A methionine at the very start of the target chain stands out in this site, offering a binder both a flexible, greasy side chain and exposed backbone. It belongs to large ribosomal subunit protein uL29 from the Parcubacteria group, and the binder is a nanobody. All structures and outcomes here are computed, with no affinity measurements behind them.

Target: MDFQDISKKSKEDLQTLLSEQREELRELRFKLAANQLKSVRKVRVARNTIARIQTRLKQMQSEETTTA

Starting nanobody: QVQLQESGGGLVQAGGSLRLSCAASGHSISRYAFGWFRQAPGKEREFVGAILRRSGFTSYADSVKDRFTISRDNAKNTVYLEMNNLKPEDTAVYYCAADEIAPGGDYRPEDFDYWGQGTQVTVSS

Numbering runs sequentially along each chain, without an antibody scheme. Mutations are always in the binder, and each variant is compared with the baseline, the best design so far.

## Variant 1: positions 53, 101 and 106

Arg53→Tyr/Ile101→Thr/Asp106→Asn leaves the nanobody a much weaker predicted binder. In CDR2, position 53 loses its salt bridges to target Glu24 and Glu27. In CDR3, Thr101 no longer reaches those glutamates, and Asn106 cannot pair charges with target Arg41. Removing complementary charges probably hurts, though the mutations cannot be judged separately.

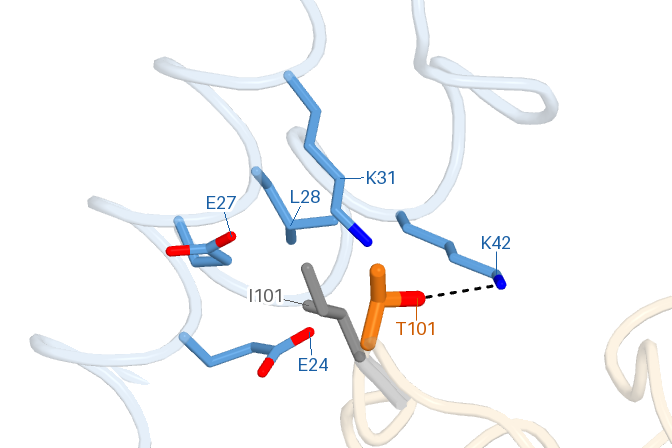
Ile101→Thr beside target Glu24, Glu27, Leu28, Lys31 and Lys42, with the old side chain gray, the new one orange and target residues blue. In every panel, a dashed line is a polar contact in that particular model; the description keeps to bonds found in a majority of the models.

## Variant 2: position 108

The binder with Arg108→Asp is predicted to underperform the baseline. Arg108 in CDR3 lies against target Arg41 despite their like charges, whereas the shorter aspartate hardly reaches it. The lost contact apparently matters more than the repulsion relieved.

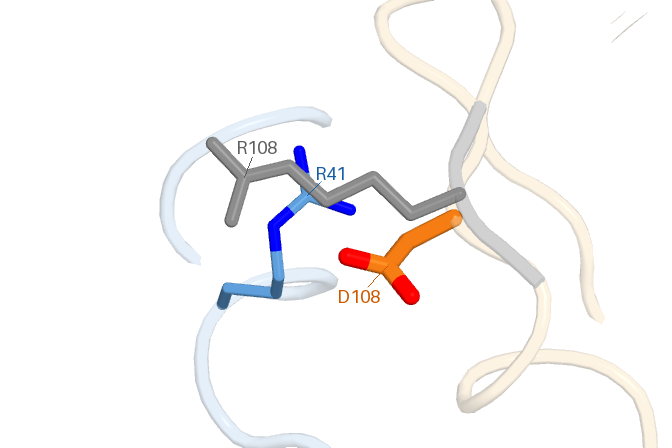
Arg108→Asp beside target Arg41.

## Variant 3: positions 52, 54 and 104

Once Leu52→Tyr/Arg54→Ile/Gly104→Tyr is introduced, the modelled interaction weakens sharply. Tyr52 loses contact with target Glu20, and Ile54 forfeits salt bridges to Glu24 and Glu27. In CDR3, Tyr104 gains hydrogen bonds to target Asp5 and Lys9 but gives up the backbone bond to Met1. The gains evidently fail to cover the losses.

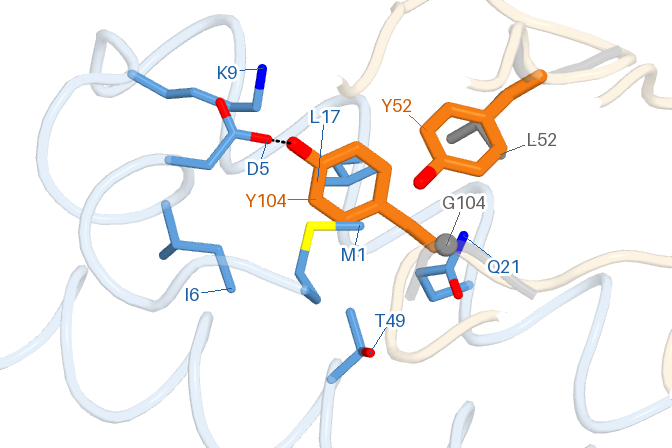
Gly104→Tyr and Leu52→Tyr, with target Met1, Asp5, Lys9, Leu17, Gln21 and Thr49.

## Variant 4: positions 104 and 106

Gly104→Ala/Asp106→Glu is expected to strengthen the complex. Ala104 keeps its backbone hydrogen bonds to target Gln21 and Thr49 and adds nonpolar contact with Met1, whose backbone now bonds to binder Gly105. Glu106 preserves the salt bridge to target Arg41. A snugger fit at Met1 may outweigh the binder's lost salt bridges to Glu24. Both mutations enter the baseline.

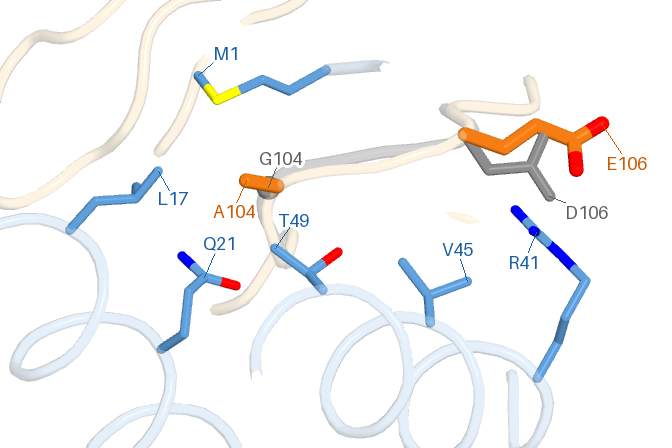
Gly104→Ala and Asp106→Glu, with target Met1, Gln21, Arg41, Val45 and Thr49.

## Variant 5: position 101

Ile101→Asn makes the nanobody a stronger predicted binder. Isoleucine merely rests against target Glu24, Glu27 and Lys31; asparagine hydrogen-bonds to them while still touching Leu28. An amide both donates and accepts hydrogen bonds, which plausibly suits this patch of mixed charge. Binder Arg53 and Arg54 also regain their bridges to Glu24. Asn101 is carried forward.

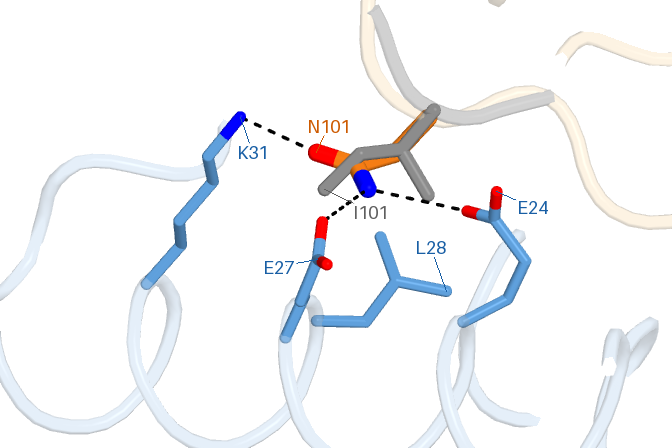
Ile101→Asn among target Glu24, Glu27, Leu28 and Lys31.

## Variant 6: positions 31, 55 and 102

The binder with Arg31→Ser/Ser55→His/Ala102→Ile is predicted to outbind the baseline. His55 in CDR2 trades a side-chain hydrogen bond to target Glu20 for contact with Thr16, and binder Phe57 now reaches Glu20. Position 31 in CDR1 stays clear of the target, and Ile102 only grazes it. These small shifts do not clearly explain the gain. All three mutations join the baseline.

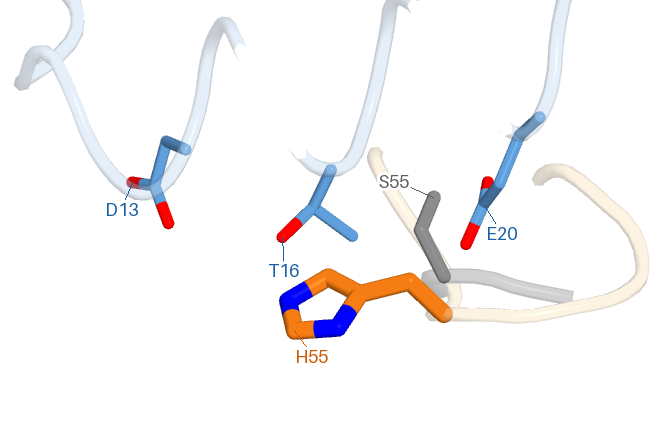
Ser55→His near target Asp13, Thr16 and Glu20.

## Variant 7: positions 101 and 110

With Asn101→Phe/Glu110→Trp, the computed interaction weakens. Phenylalanine cannot make the amide's hydrogen bonds to target Glu24, Glu27 and Lys31, and binder Glu100 loses its bridge to Lys31. Trp110 in CDR3 settles against target Lys38 and Ser39, apparently without making up the difference.

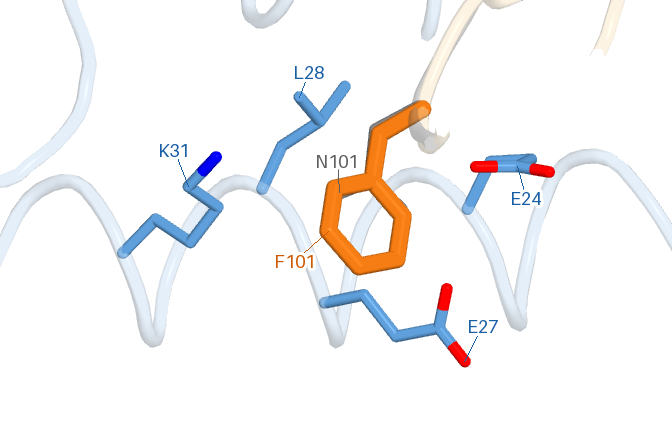
Asn101→Phe among target Glu24, Glu27, Leu28 and Lys31.

## Variant 8: positions 57 and 107

Phe57→Val/Tyr107→Met is expected to weaken the complex. The Phe57 ring covers target Asp13, Thr16, Leu17 and Glu20 along a helix. Valine abandons that surface and, like Met107 in CDR3, meets target Phe3 instead. Binder Lys65 also loses its bridge to target Asp5. The broad aromatic contact seems hard to replace.

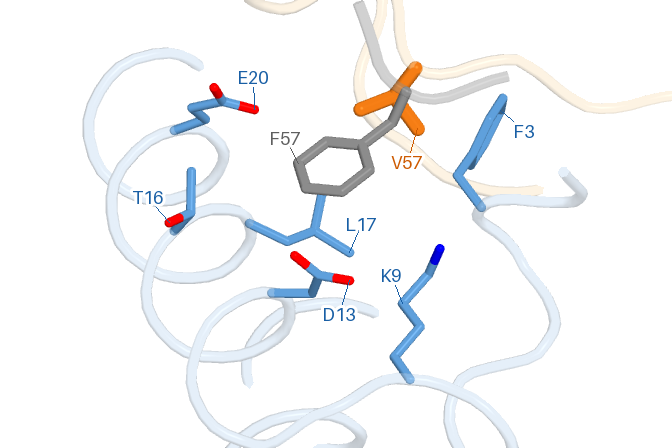
Phe57→Val, with target Phe3, Asp13, Thr16, Leu17 and Glu20.

## Variant 9: positions 53, 104 and 111

Arg53→Trp/Ala104→Met/Asp111→Ser leaves a far weaker predicted binder. Trp53 loses the bridges to target Glu24 and Glu27, and Ser111 in CDR3 loses the bridge to Arg41 and the hydrogen bond to Ser39. Met104 reaches target Ile6 and Leu17 instead of Met1, and the nanobody shifts on the target. Lost charge pairs and added bulk may both contribute.

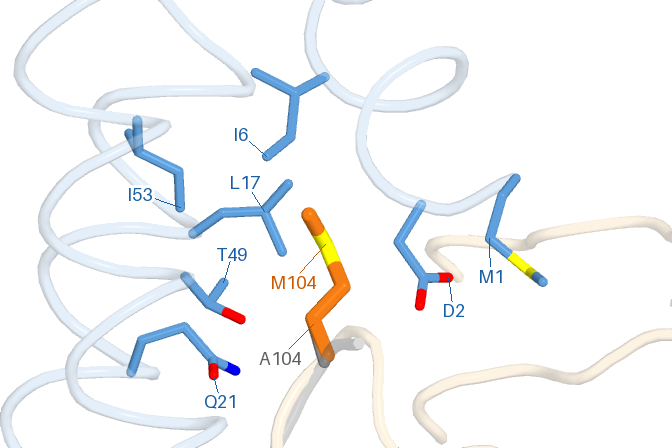
Ala104→Met, with target Met1, Ile6, Leu17, Gln21 and Thr49.

## Variant 10: position 105

The binder with Gly105→Pro falls far below the baseline in predicted affinity. Proline keeps the backbone hydrogen bond to target Met1 and even adds side-chain contact, but binder Ala104 loses its touch on Met1. The contacts hardly explain so large a drop; the rigid ring may disfavor a loop shape that glycine allows.

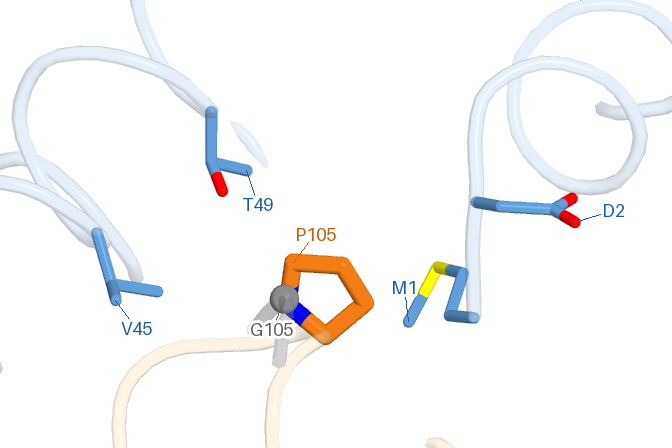
Gly105→Pro, with target Met1, Asp2, Val45 and Thr49.

## Variant 11: position 106

Once Glu106→Asp is introduced, the modelled interaction persists essentially unaltered. Either acid forms a salt bridge with target Arg41, so length appears unimportant here. This hints that Ala104 supplied the gain in variant 4. The baseline keeps Glu106.

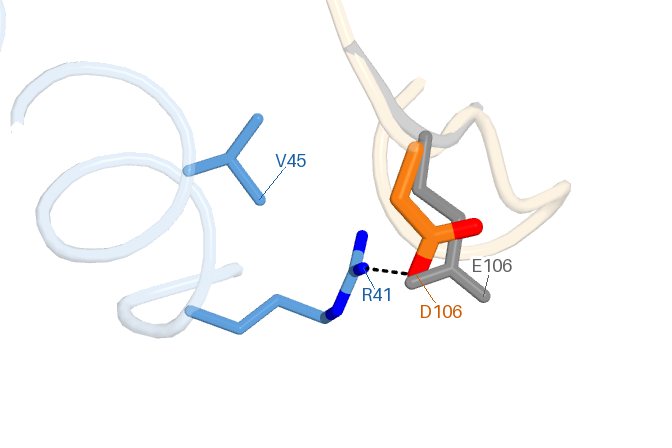
Glu106→Asp beside target Arg41 and Val45.

## Variant 12: positions 99, 106 and 108

Asp99→Glu/Glu106→Gly/Arg108→Tyr is expected to weaken the complex. Glu99 in CDR3 retains the bridge to target Lys42, and Tyr108 still lies against Arg41. Gly106 loses its bridge to Arg41, although binder Glu110 picks one up. The missing acid at 106 is a plausible but unproven cause.

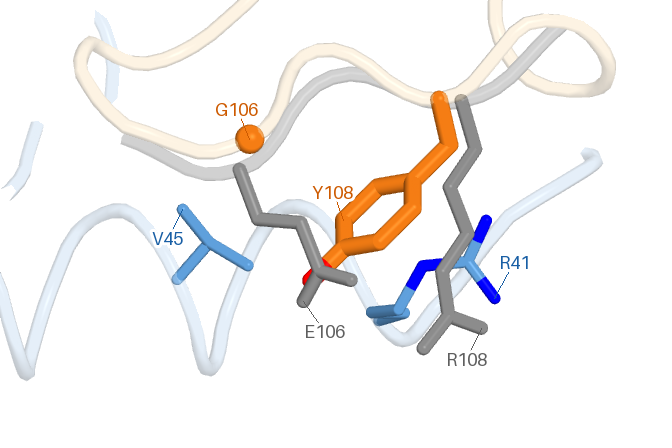
Glu106→Gly and Arg108→Tyr beside target Arg41 and Val45.

## Variant 13: positions 55 and 101

His55→Phe/Asn101→Tyr yields a weaker predicted binder. Phe55 touches target Thr16 and Glu20 but loses the backbone hydrogen bond to Glu20. Tyr101 covers target Glu24, Glu27, Leu28 and Lys31 without hydrogen-bonding to them. As with phenylalanine, bulk at 101 seems a poor substitute for the amide.

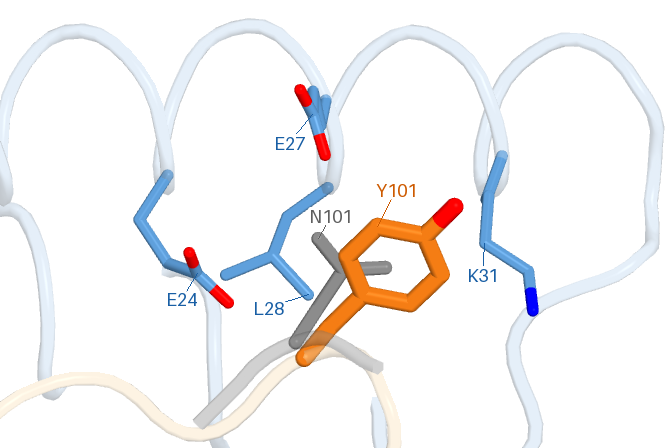
Asn101→Tyr among target Glu24, Glu27, Leu28 and Lys31.

## Variant 14: positions 101 and 111

The binder with Asn101→Ser/Asp111→Glu is predicted to trail the baseline. Serine still hydrogen-bonds to target Lys31 but misses Glu24, Glu27 and Leu28. Glu111 keeps the bridge to target Arg41 and drops the bond to Ser39. Both mutations preserve polarity, suggesting that reach and geometry also matter.

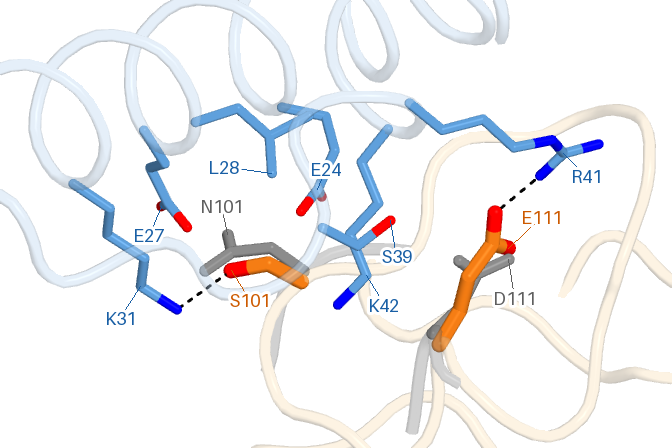
Asn101→Ser and Asp111→Glu, with target Glu24, Glu27, Lys31, Ser39, Arg41 and Lys42.

## Variant 15: positions 53 and 107

With Arg53→Leu/Tyr107→Ser, the computed interaction weakens. Leucine cannot form salt bridges with target Glu24 and Glu27, while position 107 only brushes the target before and after. The lost positive charge is the likelier cause, consistent with the tyrosine and tryptophan variants at 53.

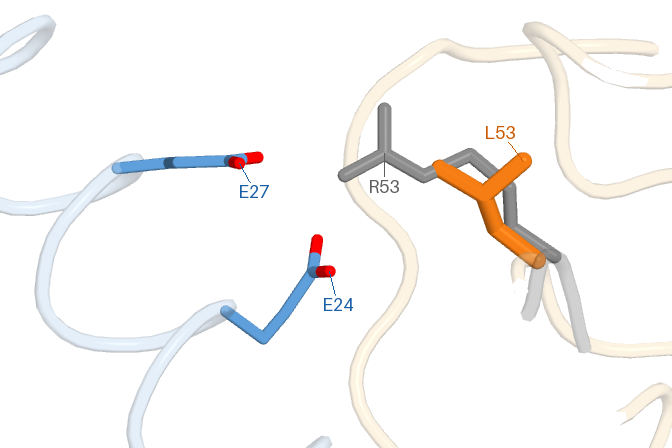
Arg53→Leu beside target Glu24 and Glu27.

## Variant 16: positions 59 and 104

Ser59→Met/Ala104→Val is expected to weaken the complex. Position 59 in CDR2 goes from marginal contact to none that lasts. Val104 presses against target Gln21 and Thr49 instead of Met1, and binder Gly105 loses its backbone bond to Met1. The branched side chain may crowd this spot.

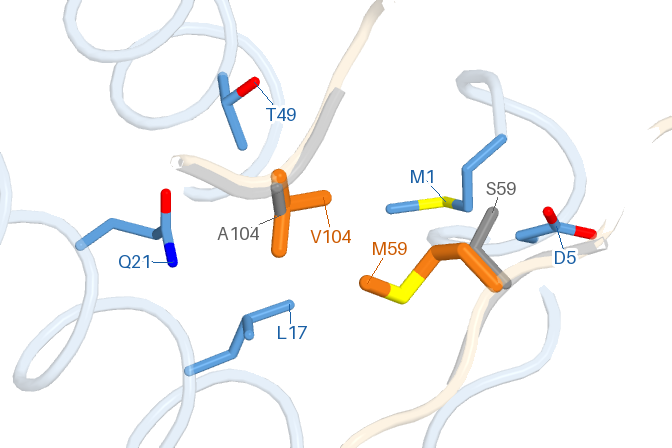
Ala104→Val and Ser59→Met, with target Met1, Asp5, Leu17, Gln21 and Thr49.

## What this target wants

The best design is variant 6, which carries Arg31→Ser/Ser55→His/Ile101→Asn/Ala102→Ile/Gly104→Ala/Asp106→Glu. It is predicted to bind far better than the starting nanobody, with a confidently modelled interface.

Final nanobody: QVQLQESGGGLVQAGGSLRLSCAASGHSISSYAFGWFRQAPGKEREFVGAILRRHGFTSYADSVKDRFTISRDNAKNTVYLEMNNLKPEDTAVYYCAADENIPAGEYRPEDFDYWGQGTQVTVSS

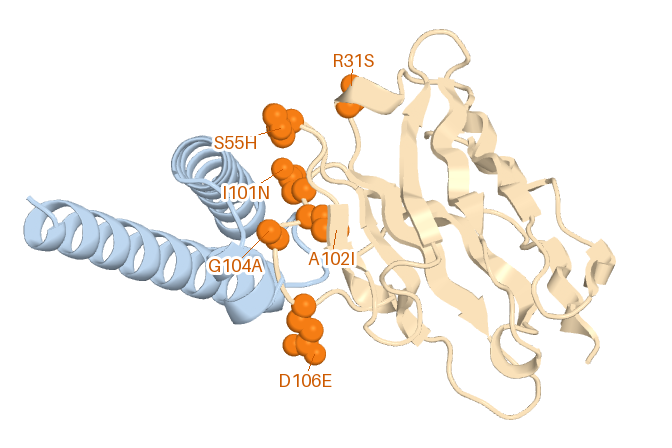
The final complex, with the target pale blue, the binder pale orange and side chains that differ from the start as orange spheres.

The predictions favor a binder that answers each charged region of the target. In CDR2, that means arginines at 53 and 54 facing Glu24 and Glu27, with Phe57 and His55 against the helix around Thr16. In CDR3, it means acids: Asp99 for target Lys42, Glu100 for Lys31, Asp111 for Ser39 and Arg41, and either acid at 106 for Arg41. Between the acidic and basic regions, asparagine is favored at 101. Near target Met1, the models prefer a compact loop tip, with alanine at 104 and glycine at 105.

The clearest mutations to avoid, each tested alone, are proline at 105 and aspartate at 108, where arginine does better despite its charge. Evidence from combined mutations also argues against neutralizing the salt bridges, placing aromatics at 101, shrinking Phe57, or putting anything larger than alanine at 104.